Mutations in a nanobody modelled against an alkyl sulfatase C-terminal domain-containing protein

Target, from Planctomycetota (possibly one domain of the protein): MASPAPADFTAILARMIALIDTKLSPVQREKLATAMPSIQWEFPDVDTKLCLAASNDALRVAEPVDHPPFVVRMARSTLEDAAFGRRSLGAAFLAGRIHVRGMNPLRLREFIMLVDPLLESYREAYLESASPPSAPVS

Starting nanobody (VHH, 118 residues): QVQLVEYGGGSVQAGGYLRLSCVASGSLSDFLAMGWYRQAPGKERELVASILGPVGPDYADSVKGRFTISRDNAKNTVYLQMNSLKPEDTAVYYCAAVEFTGTSSSYWGQGTQVTVSS

Computed backbone of the complex, before any changes:
């Protein structure tokens, strides 16, 4: 199917962050916030940037900045391929499709714990946008 | 500058096994991702197995259950244990890695030949 407009992709990413927050335990959230209080996601192919701000009590969308301390950059299709099982993140890293700045071994542990919740949440957010639900209660 | 060198290739009959080694000139703790690719004559290079940090490995469907990737940080070595080998596994096998820092450039070994005869 045709990809949504850039504004629609930003909405999918924002929804993804909200869904990730529902999948983390308080301990997982605290560890993420300590290691990576800010994760900037960049998608140059669709001119989209979005920041995930992590604190002990929530994950939130924040404004992207010019020189983020931790950035993950990839094509939109790279994220979608991972989320839908067409290519693993390990494969994407080895193929040079994901660029990371500010990673170190300590951050990697918490980043890896985030991967499954992230991919699951992206898949859910994407499917919601492609087949909007009927006006649900609550 | 990181160098990767593969060892352990050779010829074996179908149903046999081989263990490939990839020795890094630097510390394995410097790598974000490591993996094995293979390329058969006339075919595109394909990913066989990969490790992303400490999380469990990932495998191509064609080798799942038969191949195991592992690493030994003390020896700066990544292994590929290949069991139940088939003629279709015949290829040059390459080790690859991506460091944590700087660019996302992959480092590659020169390859080692694996030949599986029926």
């Amino acid at each position: 199917m045709a990809s949504p407009a850039p504004a629609d992709f930003t909405a999918i990413l924002a929804r993804m962050i909200a869904l990730i927050d529902t999948k983390l335990s308080p301990v997982q959230r605290e560890k993420l916030a300590t290691a990576m209080p800010s994760i900037q996601w960049e998608f140059p192919d669709v001119d989209t940037k979005l920041c995930l701000a992590a604190s002990n009590d929530a994950l939130r969308v924040a404004e992207p900045v010019d020189h983020p301390p931790f950035v993950v950059r990839m094509a939109r299709s790279t994220l979608e391929d991972a989320a839908f099982g067409r290519r693993s993140l390990g494969a994407a890293f080895l193929a040079g499709r994901i660029h990371v700045r500010g990673m170190n071994p300590l951050r990697l542990r918490e980043f890896i714990m985030l991967v499954d919740p992230l991919l699951e949440s992206y898949r859910e957010a994407y499917l919601e946008s492609a087949s909007p639900p009927s006006a649900p209660v609550s | 500058q990181v160098q990767l060198v593969e060892y352990g290739g050779g010829s074996v009959q179908a149903g046999g096994y081989l263990r490939l080694s990839c020795v890094a000139s630097g510390s394995l703790s410097d790598f974000l991702a490591m993996g094995w690719y293979r390329q058969a004559p006339g075919k595109e290079r394909e990913l066989v197995a990969s490790i992303l940090g400490p999380v469990g490995p990932d495998y191509a469907d064609s080798v799942k259950g038969r191949f195991t990737i592992s690493r030994d940080n003390a020896k700066n070595t990544v292994y590929l244990q290949m069991n139940s080998l088939k003629p279709e596994d015949t290829a040059v096998y390459y080790c690859a890695a991506v460091e944590f820092t700087g660019t996302s450039s992959s480092y590659w070994g020169q390859g080692t030949q694996v030949t599986v005869s029926s």

The target site is largely helical and hydrophobic, comprising Leu89, Gly90, Ala91, Phe93, Leu94, Ala95, Pro105, Leu108, Ile112 and Val115. Strand residues His99 and Val100 and loop residues Ser88, Gly96, Met103 and Asn104 complete it. Both chains are numbered sequentially, without an antibody numbering scheme. All structures here are predictions, and every effect on binding is computed from them rather than measured. Mutations are always in the nanobody, and each step is compared with the working design, the best so far.

Step 1. Leu32→Ile and Ala33→Val in CDR1 are combined with Phe100→Ile in CDR3. On the target, Leu32 touches Phe93 and Leu108, Ala33 touches Leu94, and Phe100 lies against Met103, Asn104, Pro105 and Leu108. Predicted affinity increases, and this becomes the working design. Ile32 adds target Phe111 and Ile112, Val33 adds Gly90, and Ile100 trades Asn104 and Pro105 for Val100. Branched aliphatic side chains may fit this nonpolar surface better, although no single mutation can be credited.

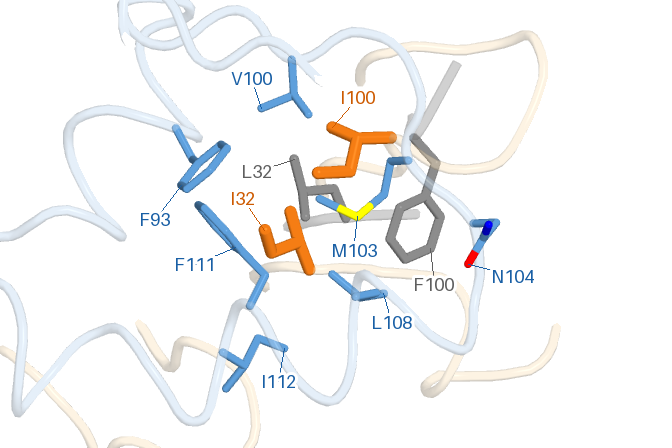
Phe100→Ile and Leu32→Ile near target Phe93, Met103, Leu108 and Ile112, with old side chains gray, new ones orange and target residues blue. The close-ups each come from a single predicted structure, whose polar contacts are dashed; the text follows the consensus of the predictions, so the two can differ.

Step 2. Leu52→Phe and Val55→Glu in CDR2 accompany Val98→Ile in CDR3. Beforehand, Leu52 meets target Phe93 and Val115, Val55 meets Val115, and Val98 meets Leu94. Computed binding goes down, so the working design stands. Phe52 and Ile98 both gain contacts, while Glu55 leaves target Val115 and hydrogen-bonds to the backbone of Leu89 and Gly90. Nanobody Ile32 loses target Ile112. The added contacts may not repay the cost of partly burying a charge.

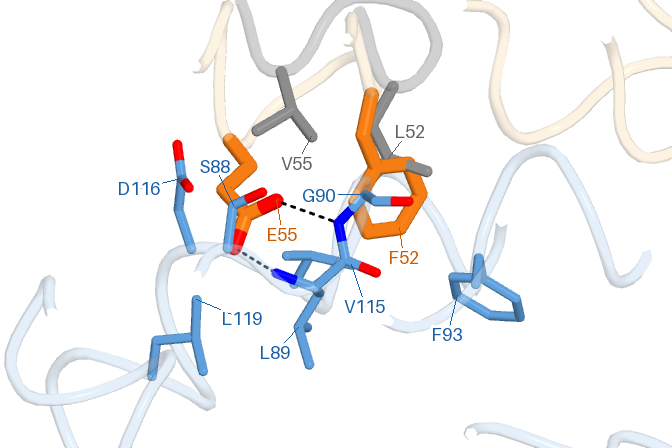
Leu52→Phe and Val55→Glu with target Leu89, Gly90, Phe93 and Val115.

Step 3. Leu52→Ile, Val98→Lys and Ile100→Val alter residues that rest, respectively, on target Phe93 and Val115, on Leu94, and on Val100, Met103 and Leu108. The variant scores far below the working design and is discarded. No reliable complex is predicted. A lysine facing leucine is one plausible cause, but the effects cannot be separated.

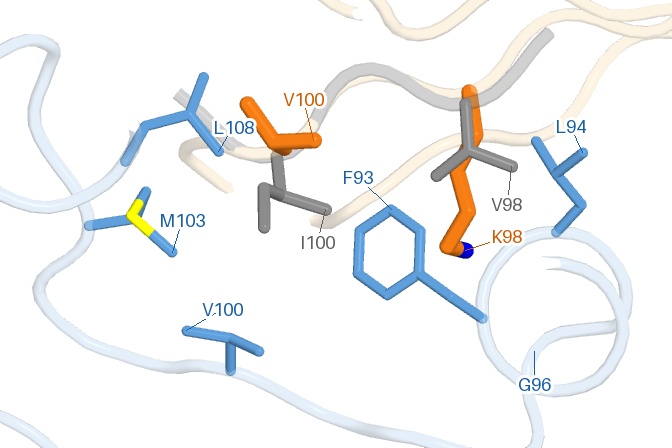
Ile100→Val and Val98→Lys with target Leu94, Val100, Met103 and Leu108.

Step 4. Ser50→Leu enlarges a CDR2 residue that only grazes target Ser88, Gly90, Ala91 and Leu94. Predicted affinity is much lower, and serine is kept. Leu50 packs against target Gly90 and Leu94, but the nanobody shifts, and its Ile32 loses target Phe93, Leu108 and Ile112. There is probably too little room for leucine so close to the helix.

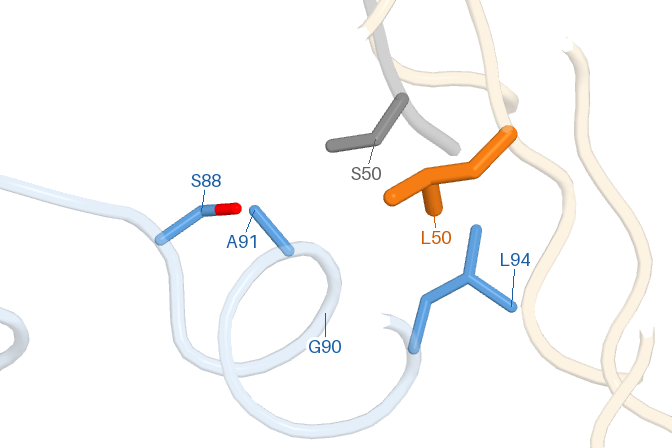
Ser50→Leu with target Ser88, Gly90, Ala91 and Leu94.

Step 5. Pro54→Asp replaces a CDR2 proline in contact with target Ile112. Computed binding goes up, and the mutation is carried forward. Asp54 has no persistent partner on the target. Elsewhere, nanobody Ile100 gains target Asn104 and Pro105, and nanobody Ser106 recovers a hydrogen bond to the target Leu94 backbone that was lost in step 1. Contacts from Ile32 to target Ile112 and Val55 to target Val115 lapse. The benefit appears indirect, perhaps because removing proline lets the loop settle differently.

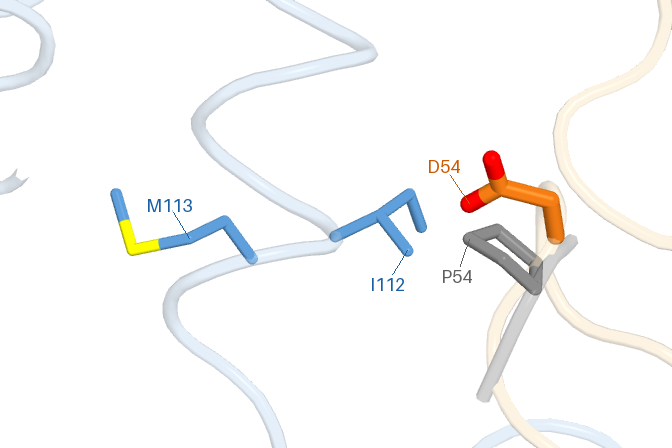
Pro54→Asp with target Ile112 and Met113.

Step 6. Ile32→Phe, Leu52→Val and Ile100→Tyr are made together. On the target, Ile32 covers Phe93, Leu108 and Phe111; Leu52 covers Phe93, Ile112 and Val115; and Ile100 covers Met103, Asn104, Pro105 and Leu108. Predicted affinity decreases sharply, and none is retained. Phe32 exchanges target Phe111 for Ile112, Val52 reaches only Phe93, and Tyr100 touches only Val100 and Leu108. A new salt bridge from Asp54 to target Arg109 apparently cannot offset the thinner packing and the loss of the Ser106 hydrogen bond.

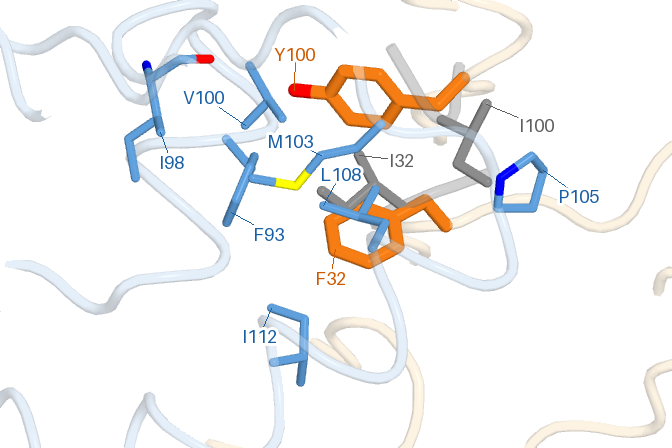
Ile100→Tyr and Ile32→Phe with target Phe93, Val100, Leu108 and Ile112.

Step 7. Ser105→Ile changes a CDR3 residue with no regular target contact. The variant scores level with the working design, which stays in place. Ile105 reaches target Leu94, but nanobody Tyr37 and Ser106 lose their hold on that residue, so gains and losses may cancel.

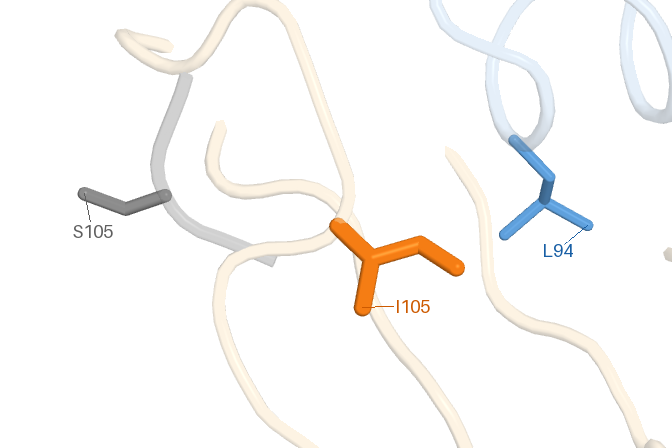
Ser105→Ile beside target Leu94, with the earlier nanobody superposed on the new pose.

Step 8. Leu52→Arg replaces the side chain lying on target Phe93, Ile112 and Val115. Computed binding goes down steeply, and leucine stays. The variant cannot be placed on the target with confidence. This hydrophobic patch probably offers nothing to compensate a buried positive charge.

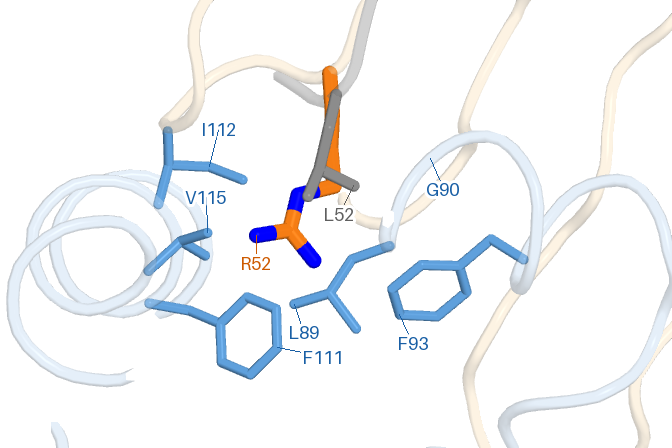
Leu52→Arg, superposed on the earlier pose, with target Phe93, Ile112 and Val115.

Step 9. Leu52→Val is joined by Gly102→Asn and Ser106→Glu in CDR3. Leu52 sits on the same patch, Gly102 brushes target Val100, and Ser106 hydrogen-bonds to the target Leu94 backbone. Predicted affinity is far lower, and the set is dropped. The binding geometry is uncertain. Shortening residue 52 and removing the serine hydroxyl could both contribute.

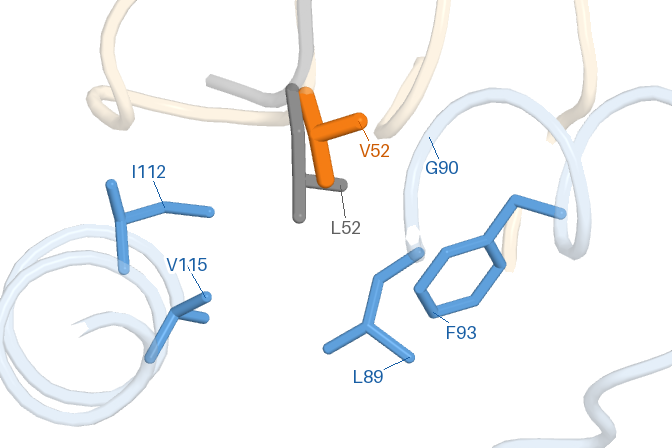
Leu52→Val, superposed on the earlier pose, with target Phe93, Ile112 and Val115.

Step 10. Val33→Leu, Ser50→Tyr and Asp58→Phe enlarge residues facing one stretch of the target. Val33 contacts target Gly90, Phe93 and Leu94, Ser50 lightly touches Ser88, Gly90, Ala91 and Leu94, and Asp58, in CDR2, hydrogen-bonds to Ser88. This combination scores far below the working design and is set aside. No dependable pose emerges. Crowding is a likely cause, and phenylalanine also cannot supply the hydrogen bond.

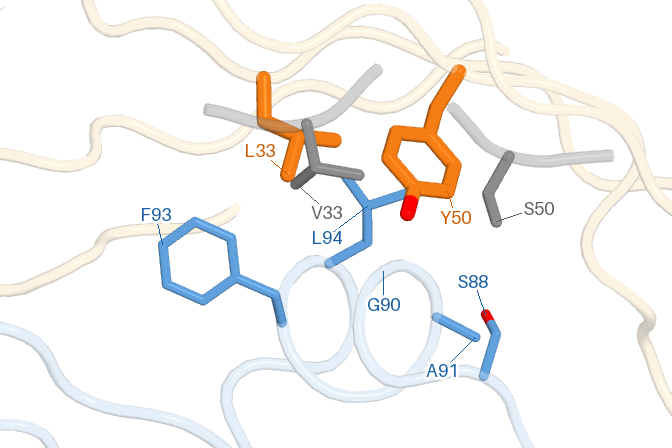
Val33→Leu and Ser50→Tyr with target Gly90, Ala91, Phe93 and Leu94.

Step 11. Val98→Tyr puts an aromatic ring where valine meets target Leu94. Predicted affinity decreases greatly, so valine remains. Tyr98 leaves Leu94 for target Phe93 and hydrogen-bonds to the target Ile98 backbone. Nanobody Ile100 loses target Asn104 and Pro105, and Val55 loses target Ile112, suggesting that the ring disturbs packing across the interface.

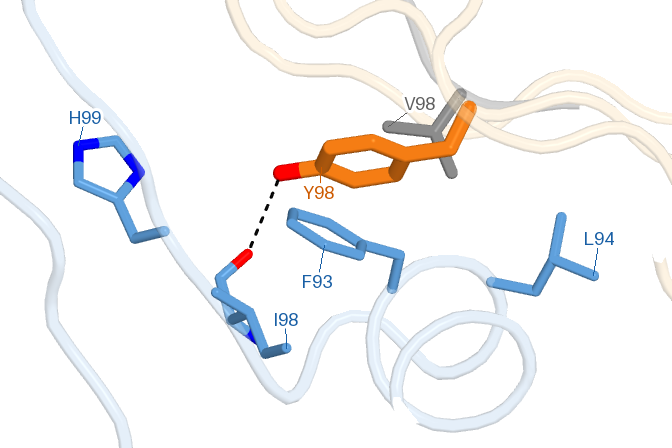
Val98→Tyr with target Phe93, Leu94, Ile98 and His99.

Step 12. Ile100→Val removes one carbon from the side chain spanning target Met103, Asn104, Pro105 and Leu108. Computed binding goes down by a wide margin, and isoleucine is retained. The valine keeps only target Met103, and the nanobody's Ser106 hydrogen bond disappears. Valine seems too short to bridge this surface.

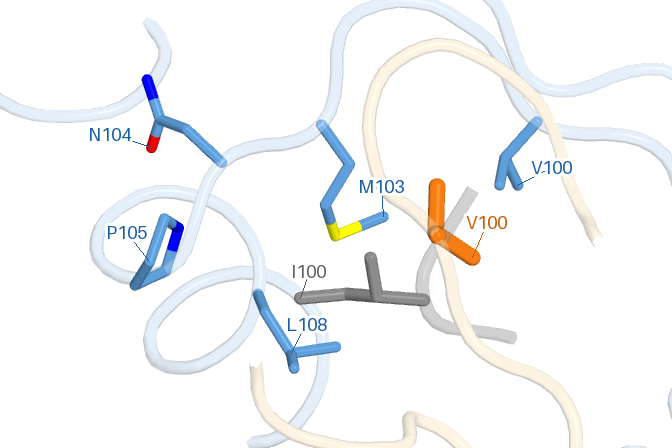
Ile100→Val with target Met103, Asn104, Pro105 and Leu108.

Step 13. Ser50→Gly removes the side chain that skims target Ser88, Gly90, Ala91 and Leu94. Predicted affinity is much lower, and the working design is unchanged. Gly50 makes no lasting contact, but so small a loss hardly explains the result. Taken with step 4, it suggests a snug space that serine fills, or a role in supporting CDR2.

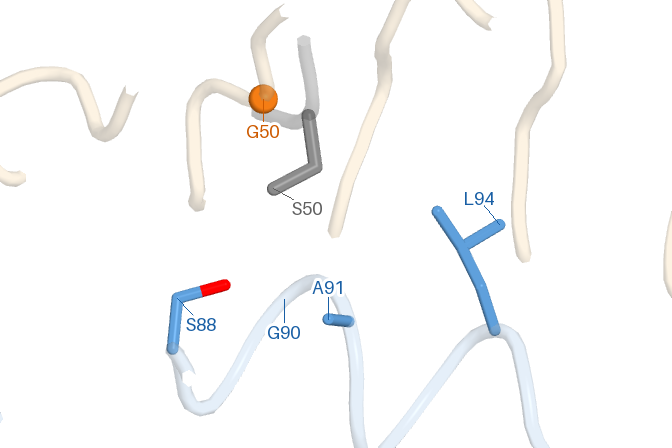
Ser50→Gly with target Ser88, Gly90, Ala91 and Leu94.

Step 14. Gly56→Ile adds a side chain at a CDR2 position with no stable target contact. The variant scores above the working design and replaces it. Ile56 lies against target Ile112 and Val115, while nanobody Leu52 gives up target Val115 and Ile32 gives up target Leu108. Extending the hydrophobic cover along this helix probably outweighs those losses.

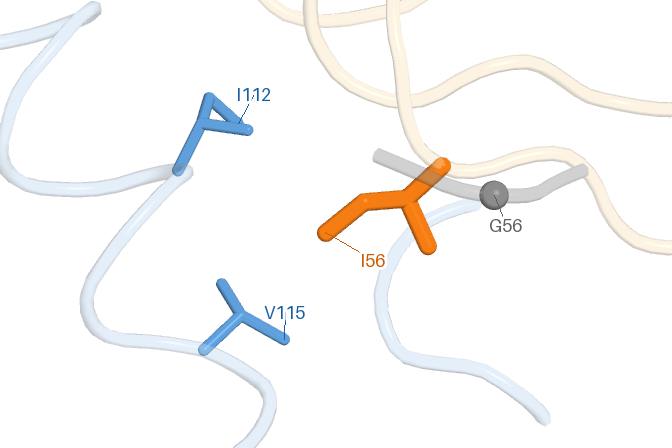
Gly56→Ile with target Ile112 and Val115.

Step 15. Gly102→Asp, Ser104→Gly and Ser105→Ile all fall in CDR3. Gly102 grazes target Val100, Ser104 grazes target Phe93, Gly96 and His99, and Ser105 has no steady partner. Predicted affinity is essentially unchanged, and the mutations are not adopted. Asp102 and Gly104 engage little, while Ile105 meets target Leu94. Nanobody Ile32 regains target Leu108 and Phe111, but Val55 loses target Ile112 and Ser106 its hydrogen bond, which may even the balance.

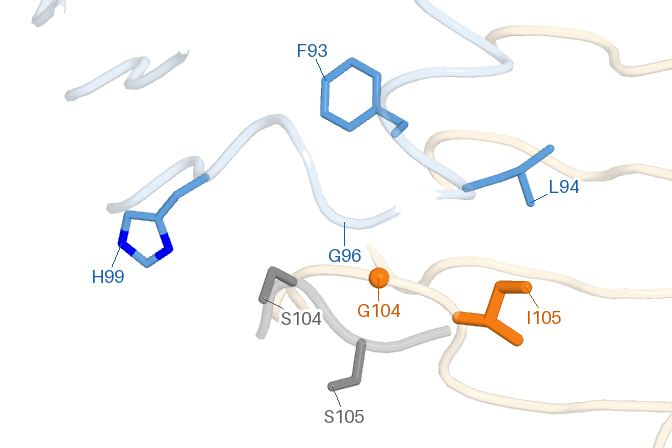
Ser104→Gly and Ser105→Ile with target Phe93, Leu94, Gly96 and His99.

Step 16. Ser105→Ile is tested alone, now alongside Ile56, with the serine still making no consistent contact. Computed binding holds steady, and serine is kept. Again Ile105 reaches target Leu94 as the Ser106 hydrogen bond is lost, suggesting that the two interactions compete.

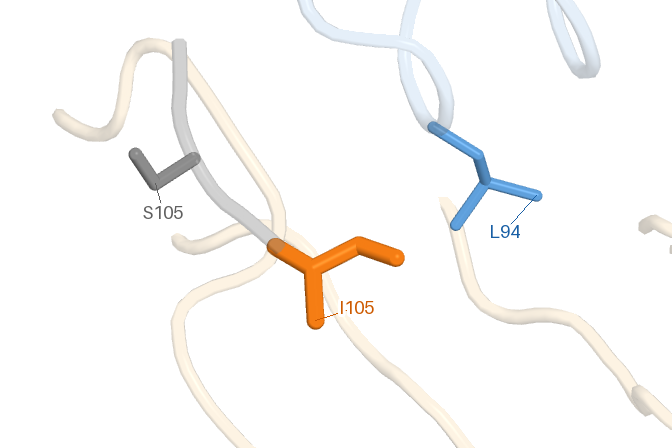
Ser105→Ile beside target Leu94.

Step 17. Ser104→Gly trims a residue in marginal contact with target Phe93, Gly96 and His99. The variant scores about the same and is not taken forward. Gly104 only brushes target Gly96, Ile98 and His99, so the serine side chain probably contributes little.

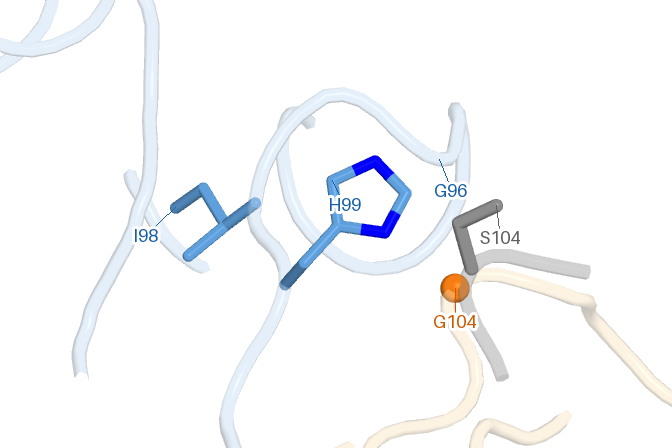
Ser104→Gly with target Gly96, Ile98 and His99.

Step 18. Ser104→Arg places a long, charged side chain at the same lightly contacting position. Predicted affinity barely moves, and the working design stands. Arg104 finds no steady target partner and presumably remains in solvent, where charge costs little.

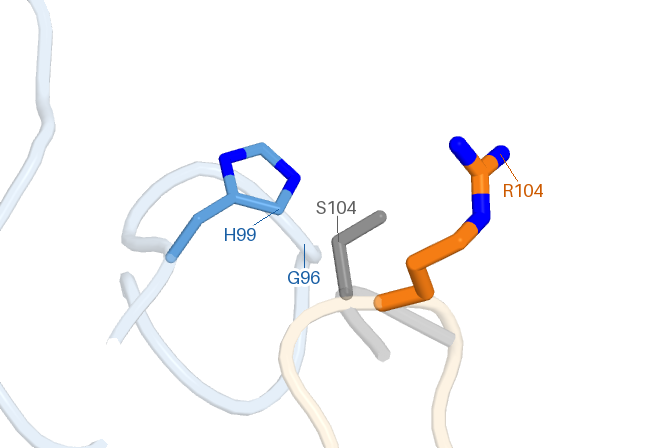
Ser104→Arg with target Gly96 and His99.

The best design overall comes from step 14 and carries Leu32→Ile, Ala33→Val, Pro54→Asp, Gly56→Ile and Phe100→Ile. Its interface is modelled with confidence, and its predicted affinity is far higher than that of the starting nanobody.

Final nanobody: QVQLVEYGGGSVQAGGYLRLSCVASGSLSDFIVMGWYRQAPGKERELVASILGDVIPDYADSVKGRFTISRDNAKNTVYLQMNSLKPEDTAVYYCAAVEITGTSSSYWGQGTQVTVSS

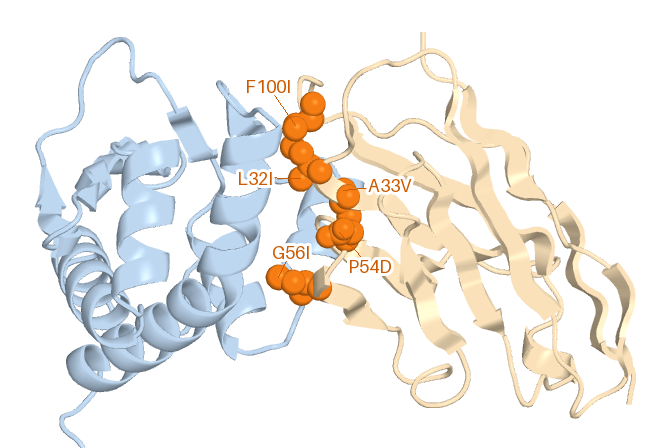
The final complex, with the target pale blue, the nanobody pale orange and side chains that differ from the start as orange spheres.

The predictions favor medium-sized aliphatic side chains across this site. Nanobody Ile32, Val33 and Val98 cover target Phe93 and Leu94, supported by framework Tyr37 on target Leu94 and Leu47 on target Ala91. Nanobody Leu52, Val55 and Ile56 gather on target Ile112, with Leu52 also reaching Phe93 and Ile56 reaching Val115. At nanobody position 100, isoleucine spans target Met103 to Pro105 and Leu108. The favored design also keeps serine at 50, aspartate in place of proline at 54, and hydrogen bonds from Asp58 to target Ser88 and from Ser106 to the target Leu94 backbone.

The predictions disfavor arginine at nanobody position 52, tyrosine at 98, valine at 100, and either leucine or glycine at 50. Every other replacement of Leu52 also lowers computed binding, although only in combination with further mutations. Positions 104 and 105 tolerate the changes tried without benefit. Added contacts are best avoided when they displace the existing hydrophobic packing.